Side-chain chemistry at a nanobody interface with an HPt domain

A surface that mixes exposed hydrocarbon with carboxylates poses a double problem: a binder must shield the nonpolar groups from water without leaving charges buried and unpaired. The site considered here, on an HPt domain-containing protein from Planctomycetota, is such a surface, largely helical, with aliphatic and aromatic residues lying among glutamates and aspartates. All structures and effects on binding are computed rather than measured, and may be mistaken.

The target sequence is: MTGTPTKSEPLCSLLGEDPELRDIVELFVEEMAERISSLLDGLNGSDWEGLRRRAHQLKGAAGSYGFPPITDSASRLEEAIRKSHPEGEIRRLVEELVDLCGRAQAAP

The starting nanobody is: EVQLVESGGGLVQAGGSLRLSCAASGSFDPQMPMGWYRQAPGKQRVVVASIDKGGGPLYSNSVKGRFTISRDNAKNTVYLQMNSLKPEDTAVYYCWLDENLRNGYWGQGTQVTVSS

The predicted pose of the binder on its target:
């Protein structure tokens, strides 16, 4: 997260152990690349309100599909934007959220 | 403790439309995701669509652009608008609701038959 890539363990969904629910979690995970791209585009374009909306949406979706660390990170990003925290902090929170999203998978 | 009642299934010609409804009752968190699975004869039950607590939809690739899931939180009801129906959409459609991120509830299913 500090600009140097680190290896991180996969982040597995709380729902992934139920075979019947794994399909829906996999659909959520498949959308993650687009969500990551949208977050990075918002950050690079300084689109703070767009970034806040994406964080809000991801907070809800990640909670529904069993990814509490993503929910928590998205919530912190949304709050930081809403309270006009420094741009450097917002960038760091986006990078943290993107890392978590990139590690998401339905099951181990 | 949770009851799911599906309705809206039936027989329709290819290219036609149907609207499925699923009303949830009982003791559950109304913000939990709800959705639809389907099971064609001789096949496994597979996901069709889901809607999260914030209203964000997910669709399987086979139904994107043709089906729309929506939710009325005041009525605890999820809907599946099915347009441009094809014979391969023939299946029993099951409503589901995830409780507490660990268990799901399933409806009894409603038959959808699409004739060519």
């Amino acid at each position: 997260m500090t600009g140097t890539p680190t290896k991180s363990e996969p982040l597995c969904s709380l729902l992934g152990e139920d075979p019947e629910l794994r399909d829906i979690v996999e659909l959520f995970v498949e959308e993650m690349a687009e969500r990551i791209s949208s977050l990075l585009d918002g950050l690079n374009g300084s689109d703070w309100e767009g970034l806040r909306r994406r964080a809000h949406q991801l907070k809800g979706a990640a909670g529904s599909y069993g990814f509490p660390p993503i929910t928590d990170s998205a919530s912190r990003l949304e709050e930081a934007i809403r309270k006009s925290h420094p741009e450097g902090e917002i960038r760091r929170l986006v990078e943290e959220l993107v890392d978590l999203c990139g590690r998401a998978q339905a099951a181990p | 403790e949770v009851q799911l009642v599906e309705s809206g299934g039936g027989l329709v010609q290819a290219g036609g439309s149907l609207r499925l409804s699923c009303a949830a009752s009982g003791s559950f968190d109304p913000q939990m995701p709800m959705g639809w699975y389907r099971q064609a004869p001789g096949k496994q039950r597979v996901v069709v669509a889901s809607i999260d607590k914030g209203g964000g939809p997910l669709y399987s690739n086979s139904v994107k652009g043709r089906f729309t899931i929506s939710r009325d939180n005041a009525k605890n009801t999820v809907y599946l608008q099915m347009n441009s129906l094809k014979p391969e959409d023939t299946a029993v459609y099951y409503c589901w609701l995830d409780e507490n991120l660990r268990n799901g509830y399933w409806g009894q299913g409603t038959q959808v038959t699409v004739s060519s």

Numbering is sequential along each chain and follows no antibody scheme. Every substitution is in the nanobody, and each step is compared with the working design, the highest-ranked sequence up to that point.

The first step, D52T in CDR2, ranks lower than the starting design. Aspartate rests against target A61, whereas threonine meets target L21 in a shifted pose, and nanobody L58 loses target E31. The cost may lie in this wider rearrangement.

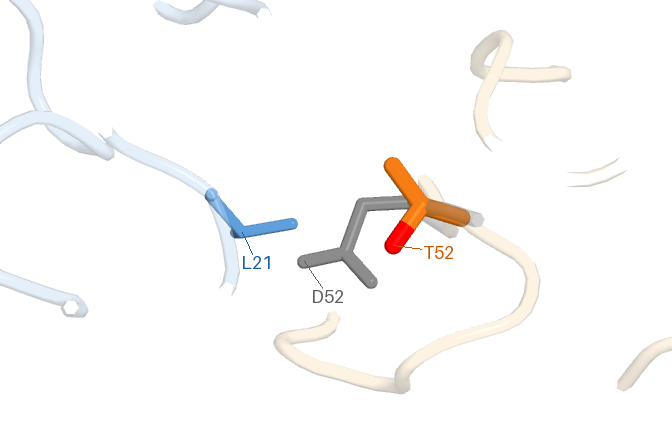
D52T beside target L21, with the old binder laid onto the new pose; the old side chain is gray, the new one orange and the target blue. Each close-up shows one of several predicted models, with close polar atoms joined by dashes; some don't hold up in repeat predictions, and the text doesn't count them.

D98E, in CDR3, gives a large predicted loss. The aspartate only grazes target L15, L21 and S64, yet with glutamate the nanobody cannot be placed reliably. One possibility is that the extra methylene pushes a negative charge toward the leucines and their acidic neighbours.

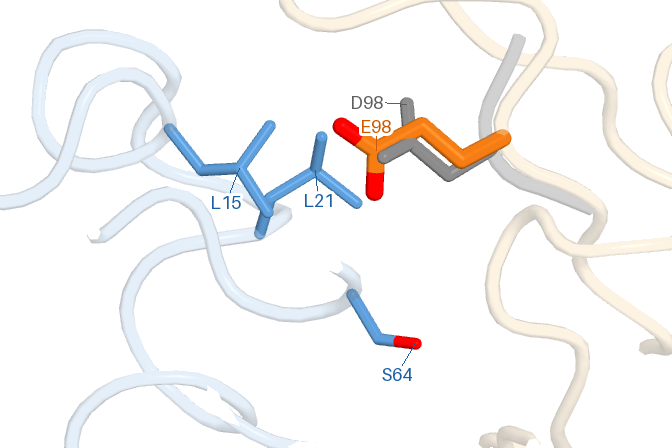
D98E laid onto the earlier pose, with target L15, L21 and S64.

With I51R/L58R/L101Q/R102H, spanning CDR2 and CDR3, computed binding goes down sharply. Beforehand, L58 covers target L27, F28, E31 and Y65, and L101 covers target L14, L15 and G66, while I51 and R102 make marginal contact. The variant has no dependable pose. Making both leucines polar is a plausible cause, though the four substitutions cannot be separated.

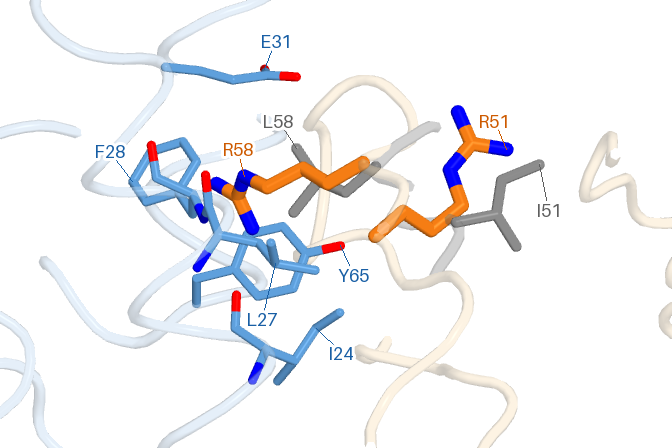
L58R and I51R laid onto the earlier pose, with target I24, L27, F28, E31 and Y65.

K53R, in CDR2, ranks higher and enters the working design. Lysine merely brushes target S64; arginine lies against target G60 and makes a backbone hydrogen bond with S64. Since charge is conserved, the gain probably reflects arginine's reach and shape.

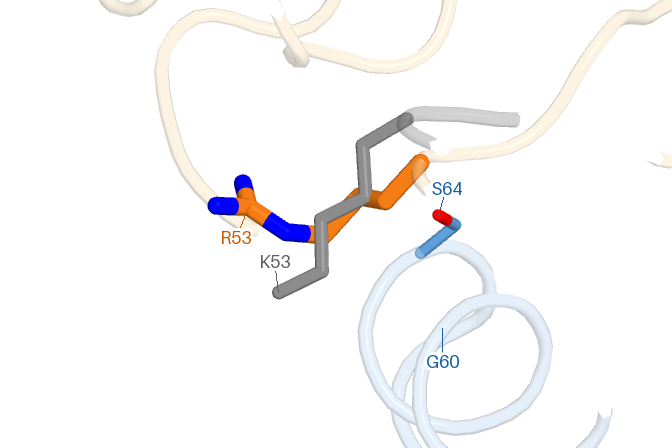
K53R with target G60 and S64.

L58V, also in CDR2, is much less likely to bind, by the model. Leucine spans target L27, F28, E31 and Y65, and no convincing complex emerges with valine. Valine is nonpolar too, but shorter and branched nearer the backbone, suggesting that hydrophobicity alone is insufficient.

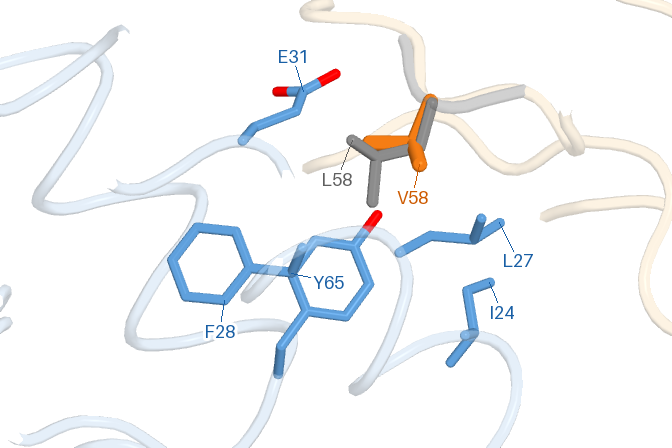
L58V laid onto the earlier pose, with target I24, L27, F28, E31 and Y65.

The CDR3 charge reversal R102D is expected to hurt greatly. Arginine only skims target L15, and aspartate makes no lasting contact, so the contacts do not explain the size of the loss. Repulsion from the acidic surface may contribute.

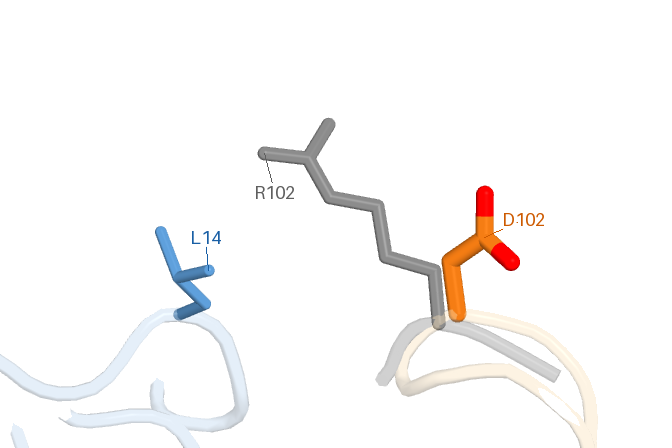
R102D with target L14.

The opposite reversal in the same loop, D98R, is a predicted gain and is carried forward. Light contact with target L15 and S64 gives way to packing against target L21, although nanobody L101 loses target G66. Arginine offers leucine a stretch of methylenes and brings positive charge to an acidic region, a reading consistent with the loss on glutamate.

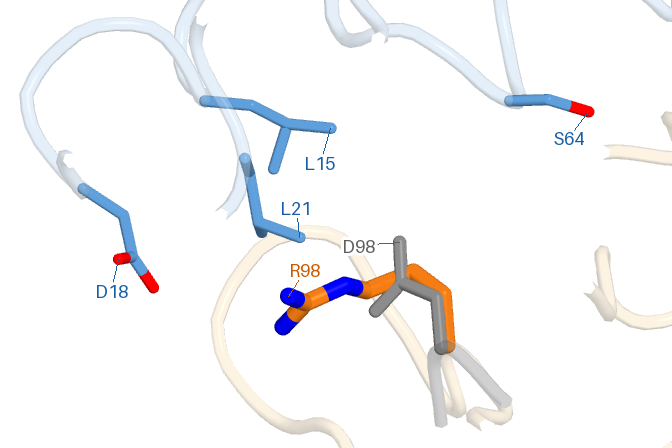
D98R with target L15, D18, L21 and S64.

Computed binding goes up with P33L/G56D/L101P/N103S, and all four join the working design. In CDR1, L33 covers target S64 and Y65, where proline by now covers only S64. P101 keeps target L14 and L15 and recovers G66. Positions 56 and 103 make no persistent contact before or after. Elsewhere, nanobody Y37 gains target L21, and R102 settles against target L14 and forms a salt bridge with E17. In exchange, nanobody D52 loses its packing on target A61 and Y65, and R53 its hydrogen bond. This step alone credits no single substitution.

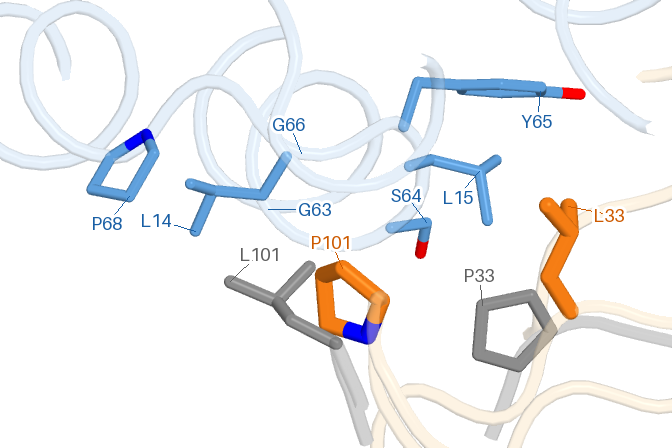
L101P and P33L with target residues including L14, L15, S64, Y65 and G66.

S50G/P57S/L58V/Y59L, all in CDR2, ranks lower. Glycine gives up serine's hydrogen bond to target Y65 and most of its contact with I24, while V58 loses target I24 but keeps its other partners. S57 and L59 touch the target only lightly. A new salt bridge from nanobody D56 to target R35 apparently fails to compensate, though the blame cannot be apportioned.

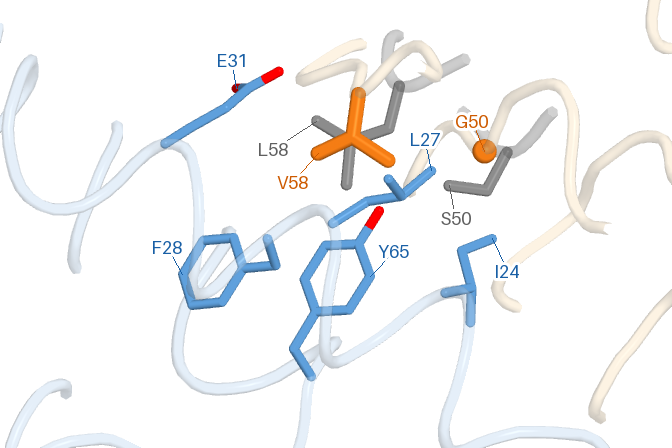
L58V and S50G with target I24, L27, F28, E31 and Y65.

A large predicted loss follows G104L in CDR3. Glycine has no stable partner, whereas leucine presses on target E20 and L21. Meanwhile, framework Y37 loses target L21, and both Y37 and V47 lose hydrogen bonds to target D23. The added bulk seems to win its contacts at the framework's expense.

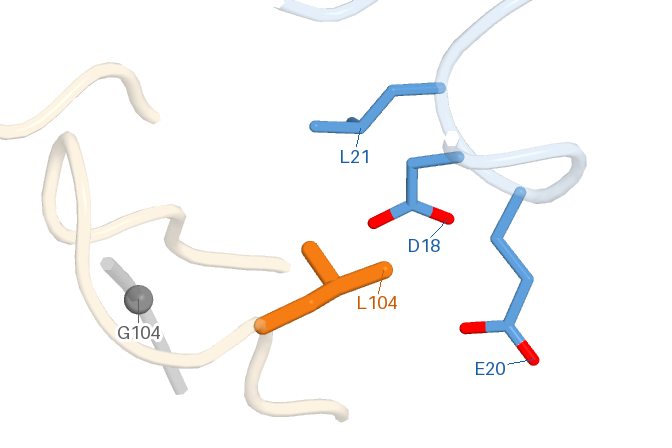
G104L with target D18, E20 and L21.

R98L is expected to hurt. Arginine now lies across target L15 and L21, but leucine retains only L15, and nanobody Y37 and P101 also lose contacts. Even beside two leucines, this position appears to benefit from length or positive charge more than from hydrophobicity.

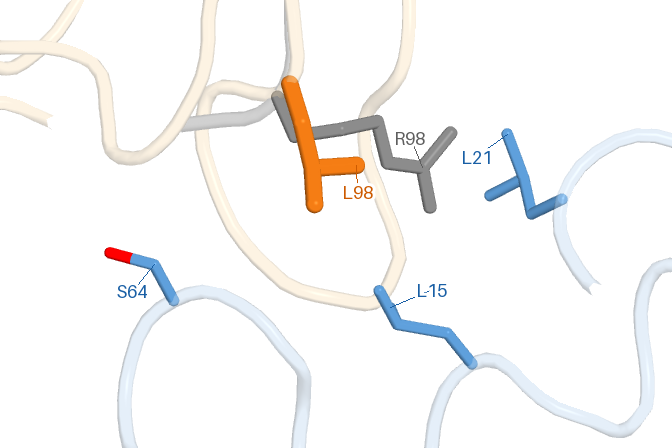
R98L with target L15, L21 and S64.

L33Y/S50A/D52E/R98Y, involving all three CDRs, ranks far lower. Y33 adds target L21 and I24 and hydrogen-bonds to the S64 backbone. E52 lies on target S64 and Y65, and Y98 trades target L15 for E20 and a hydrogen bond to D18. However, A50 cannot hydrogen-bond to target Y65, the pose moves, and framework Y37 and V47 lose contacts. The larger side chains may together displace the nanobody.

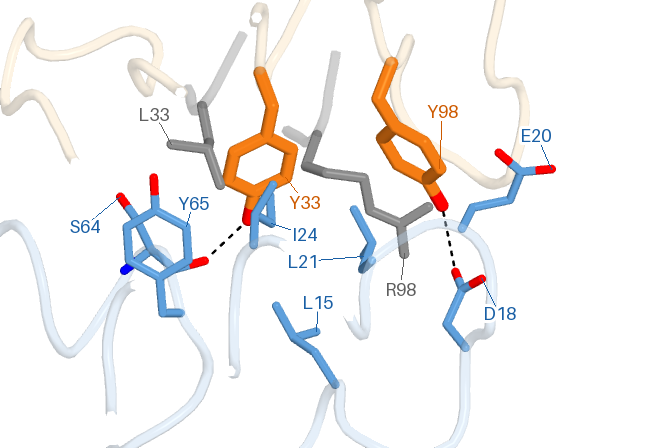
L33Y and R98Y with target residues including D18, E20, L21, I24, S64 and Y65.

When L58V is made alone in the present working design, computed binding again falls steeply. Valine keeps target L27 and E31 but loses I24, F28 and Y65, supporting the inference that leucine's reach matters. The milder loss in the combined CDR2 step suggests that neighbouring substitutions can soften the effect.

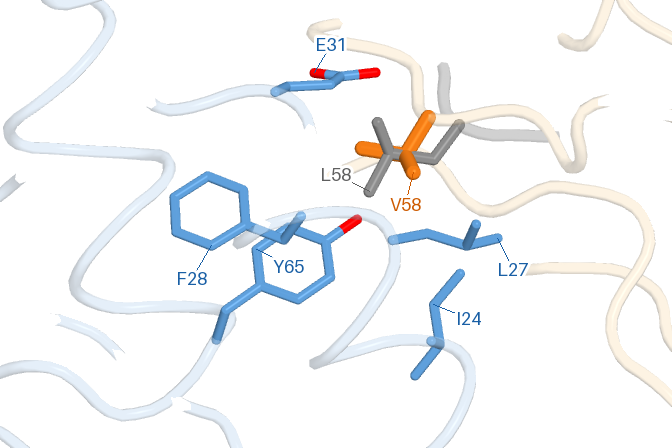
L58V with target I24, L27, F28, E31 and Y65.

R102D, repeated in this background, is much less likely to bind, by the model. This time the contacts suggest why: arginine's packing on target L14 and salt bridge with E17 both vanish, and aspartate would be expected to repel that glutamate.

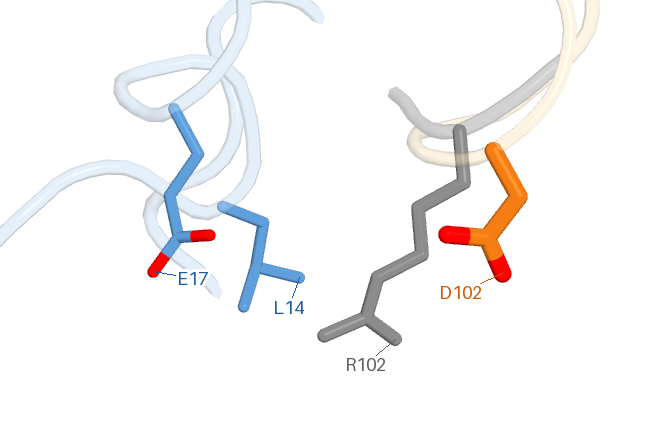
R102D with target L14 and E17.

R102K also ranks lower, though less severely. Lysine preserves the charge but holds neither target L14 nor E17. Positive charge thus seems to be part of the requirement, with arginine's broad guanidinium group perhaps supplying the rest.

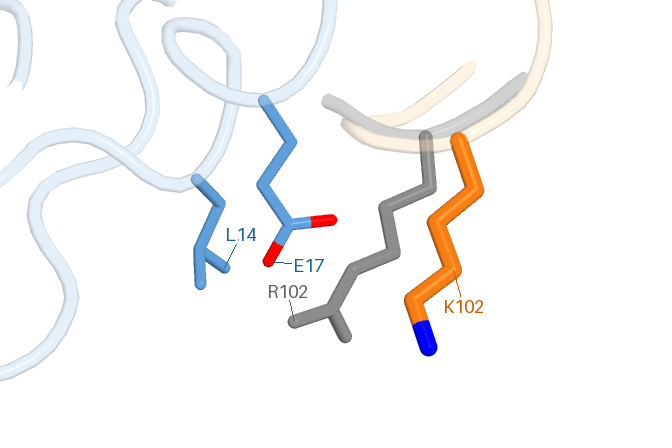
R102K with target L14 and E17.

Y59V, in CDR2, leaves computed binding essentially unchanged and is not adopted. Both residues only graze target L27, so the aromatic ring appears to contribute little to the interface.

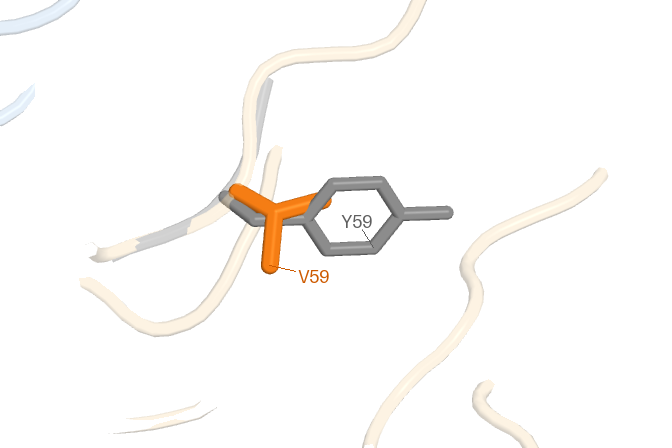
Y59V, with no target residue near enough to be drawn.

P101S brings a predicted loss. Proline sits against target L14, L15 and G66, whereas serine scarcely reaches L15. Nanobody R98 and R102 also lose packing, so the ring may both supply nonpolar surface and hold CDR3 in shape.

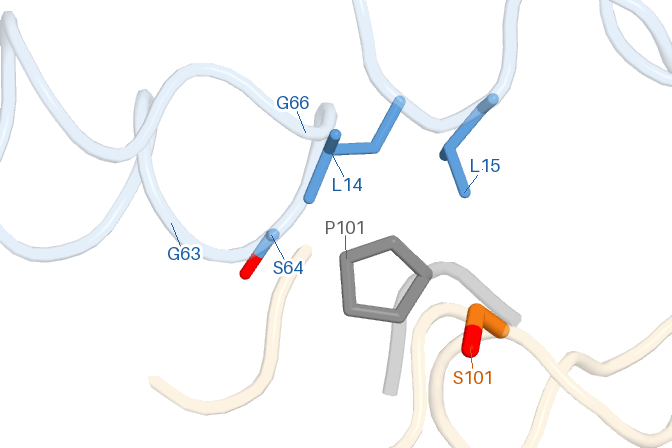
P101S with target L14, L15, G63, S64 and G66.

The CDR1 reversion L33P ranks far lower. Both residues contact target S64 and Y65, but with proline here, nanobody P101 loses target L14 and L15, and Y37 loses target L21. Leucine therefore seems to support neighbouring parts of the interface, and probably contributes to the earlier combined gain.

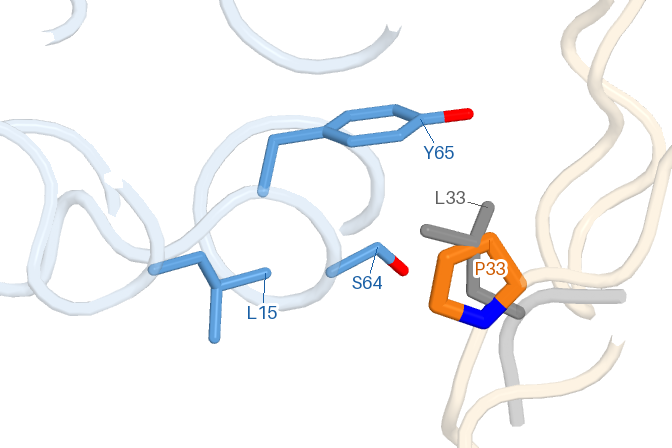
L33P with target L15, S64 and Y65.

The best design overall carries P33L/K53R/G56D/D98R/L101P/N103S. It ranks far higher than the start, and its interface is modelled with confidence.

Its sequence is: EVQLVESGGGLVQAGGSLRLSCAASGSFDPQMLMGWYRQAPGKQRVVVASIDRGGDPLYSNSVKGRFTISRDNAKNTVYLQMNSLKPEDTAVYYCWLRENPRSGYWGQGTQVTVSS

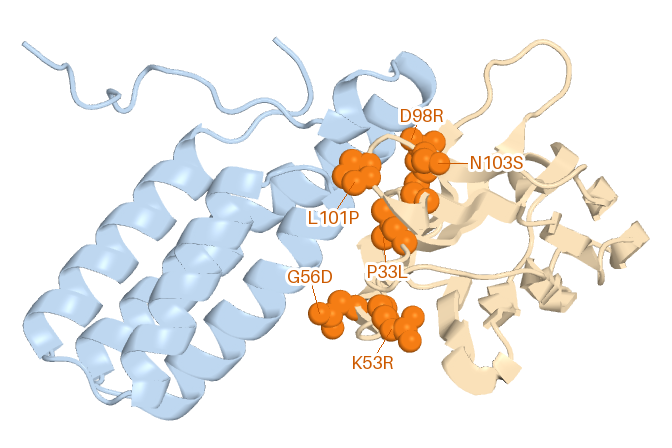
The final complex, with the target pale blue, the nanobody pale orange and side chains that differ from the start as orange spheres.

The predictions favor a binder with closely fitted nonpolar side chains: leucine at 58 across target I24, L27, F28 and Y65, leucine at 33 beside target S64 and Y65, and proline rather than serine at 101 against target L14 and L15. They favor arginine at 98 over target L15 and L21, at 102 beside target E17, and in place of lysine at 53.

Unchanged nanobody residues complete the modelled interface, although none is tested alone. Y37, V47, W96 and W106 cover the target helix around L21 and I24, R45 pairs with target E20, and S50 hydrogen-bonds to target Y65. The predictions disfavor acidic residues at 98 and 102, shorter side chains at 33 and 58, and bulk at 104. New contacts are not expected to help when they loosen the framework's hold on target L21 and D23.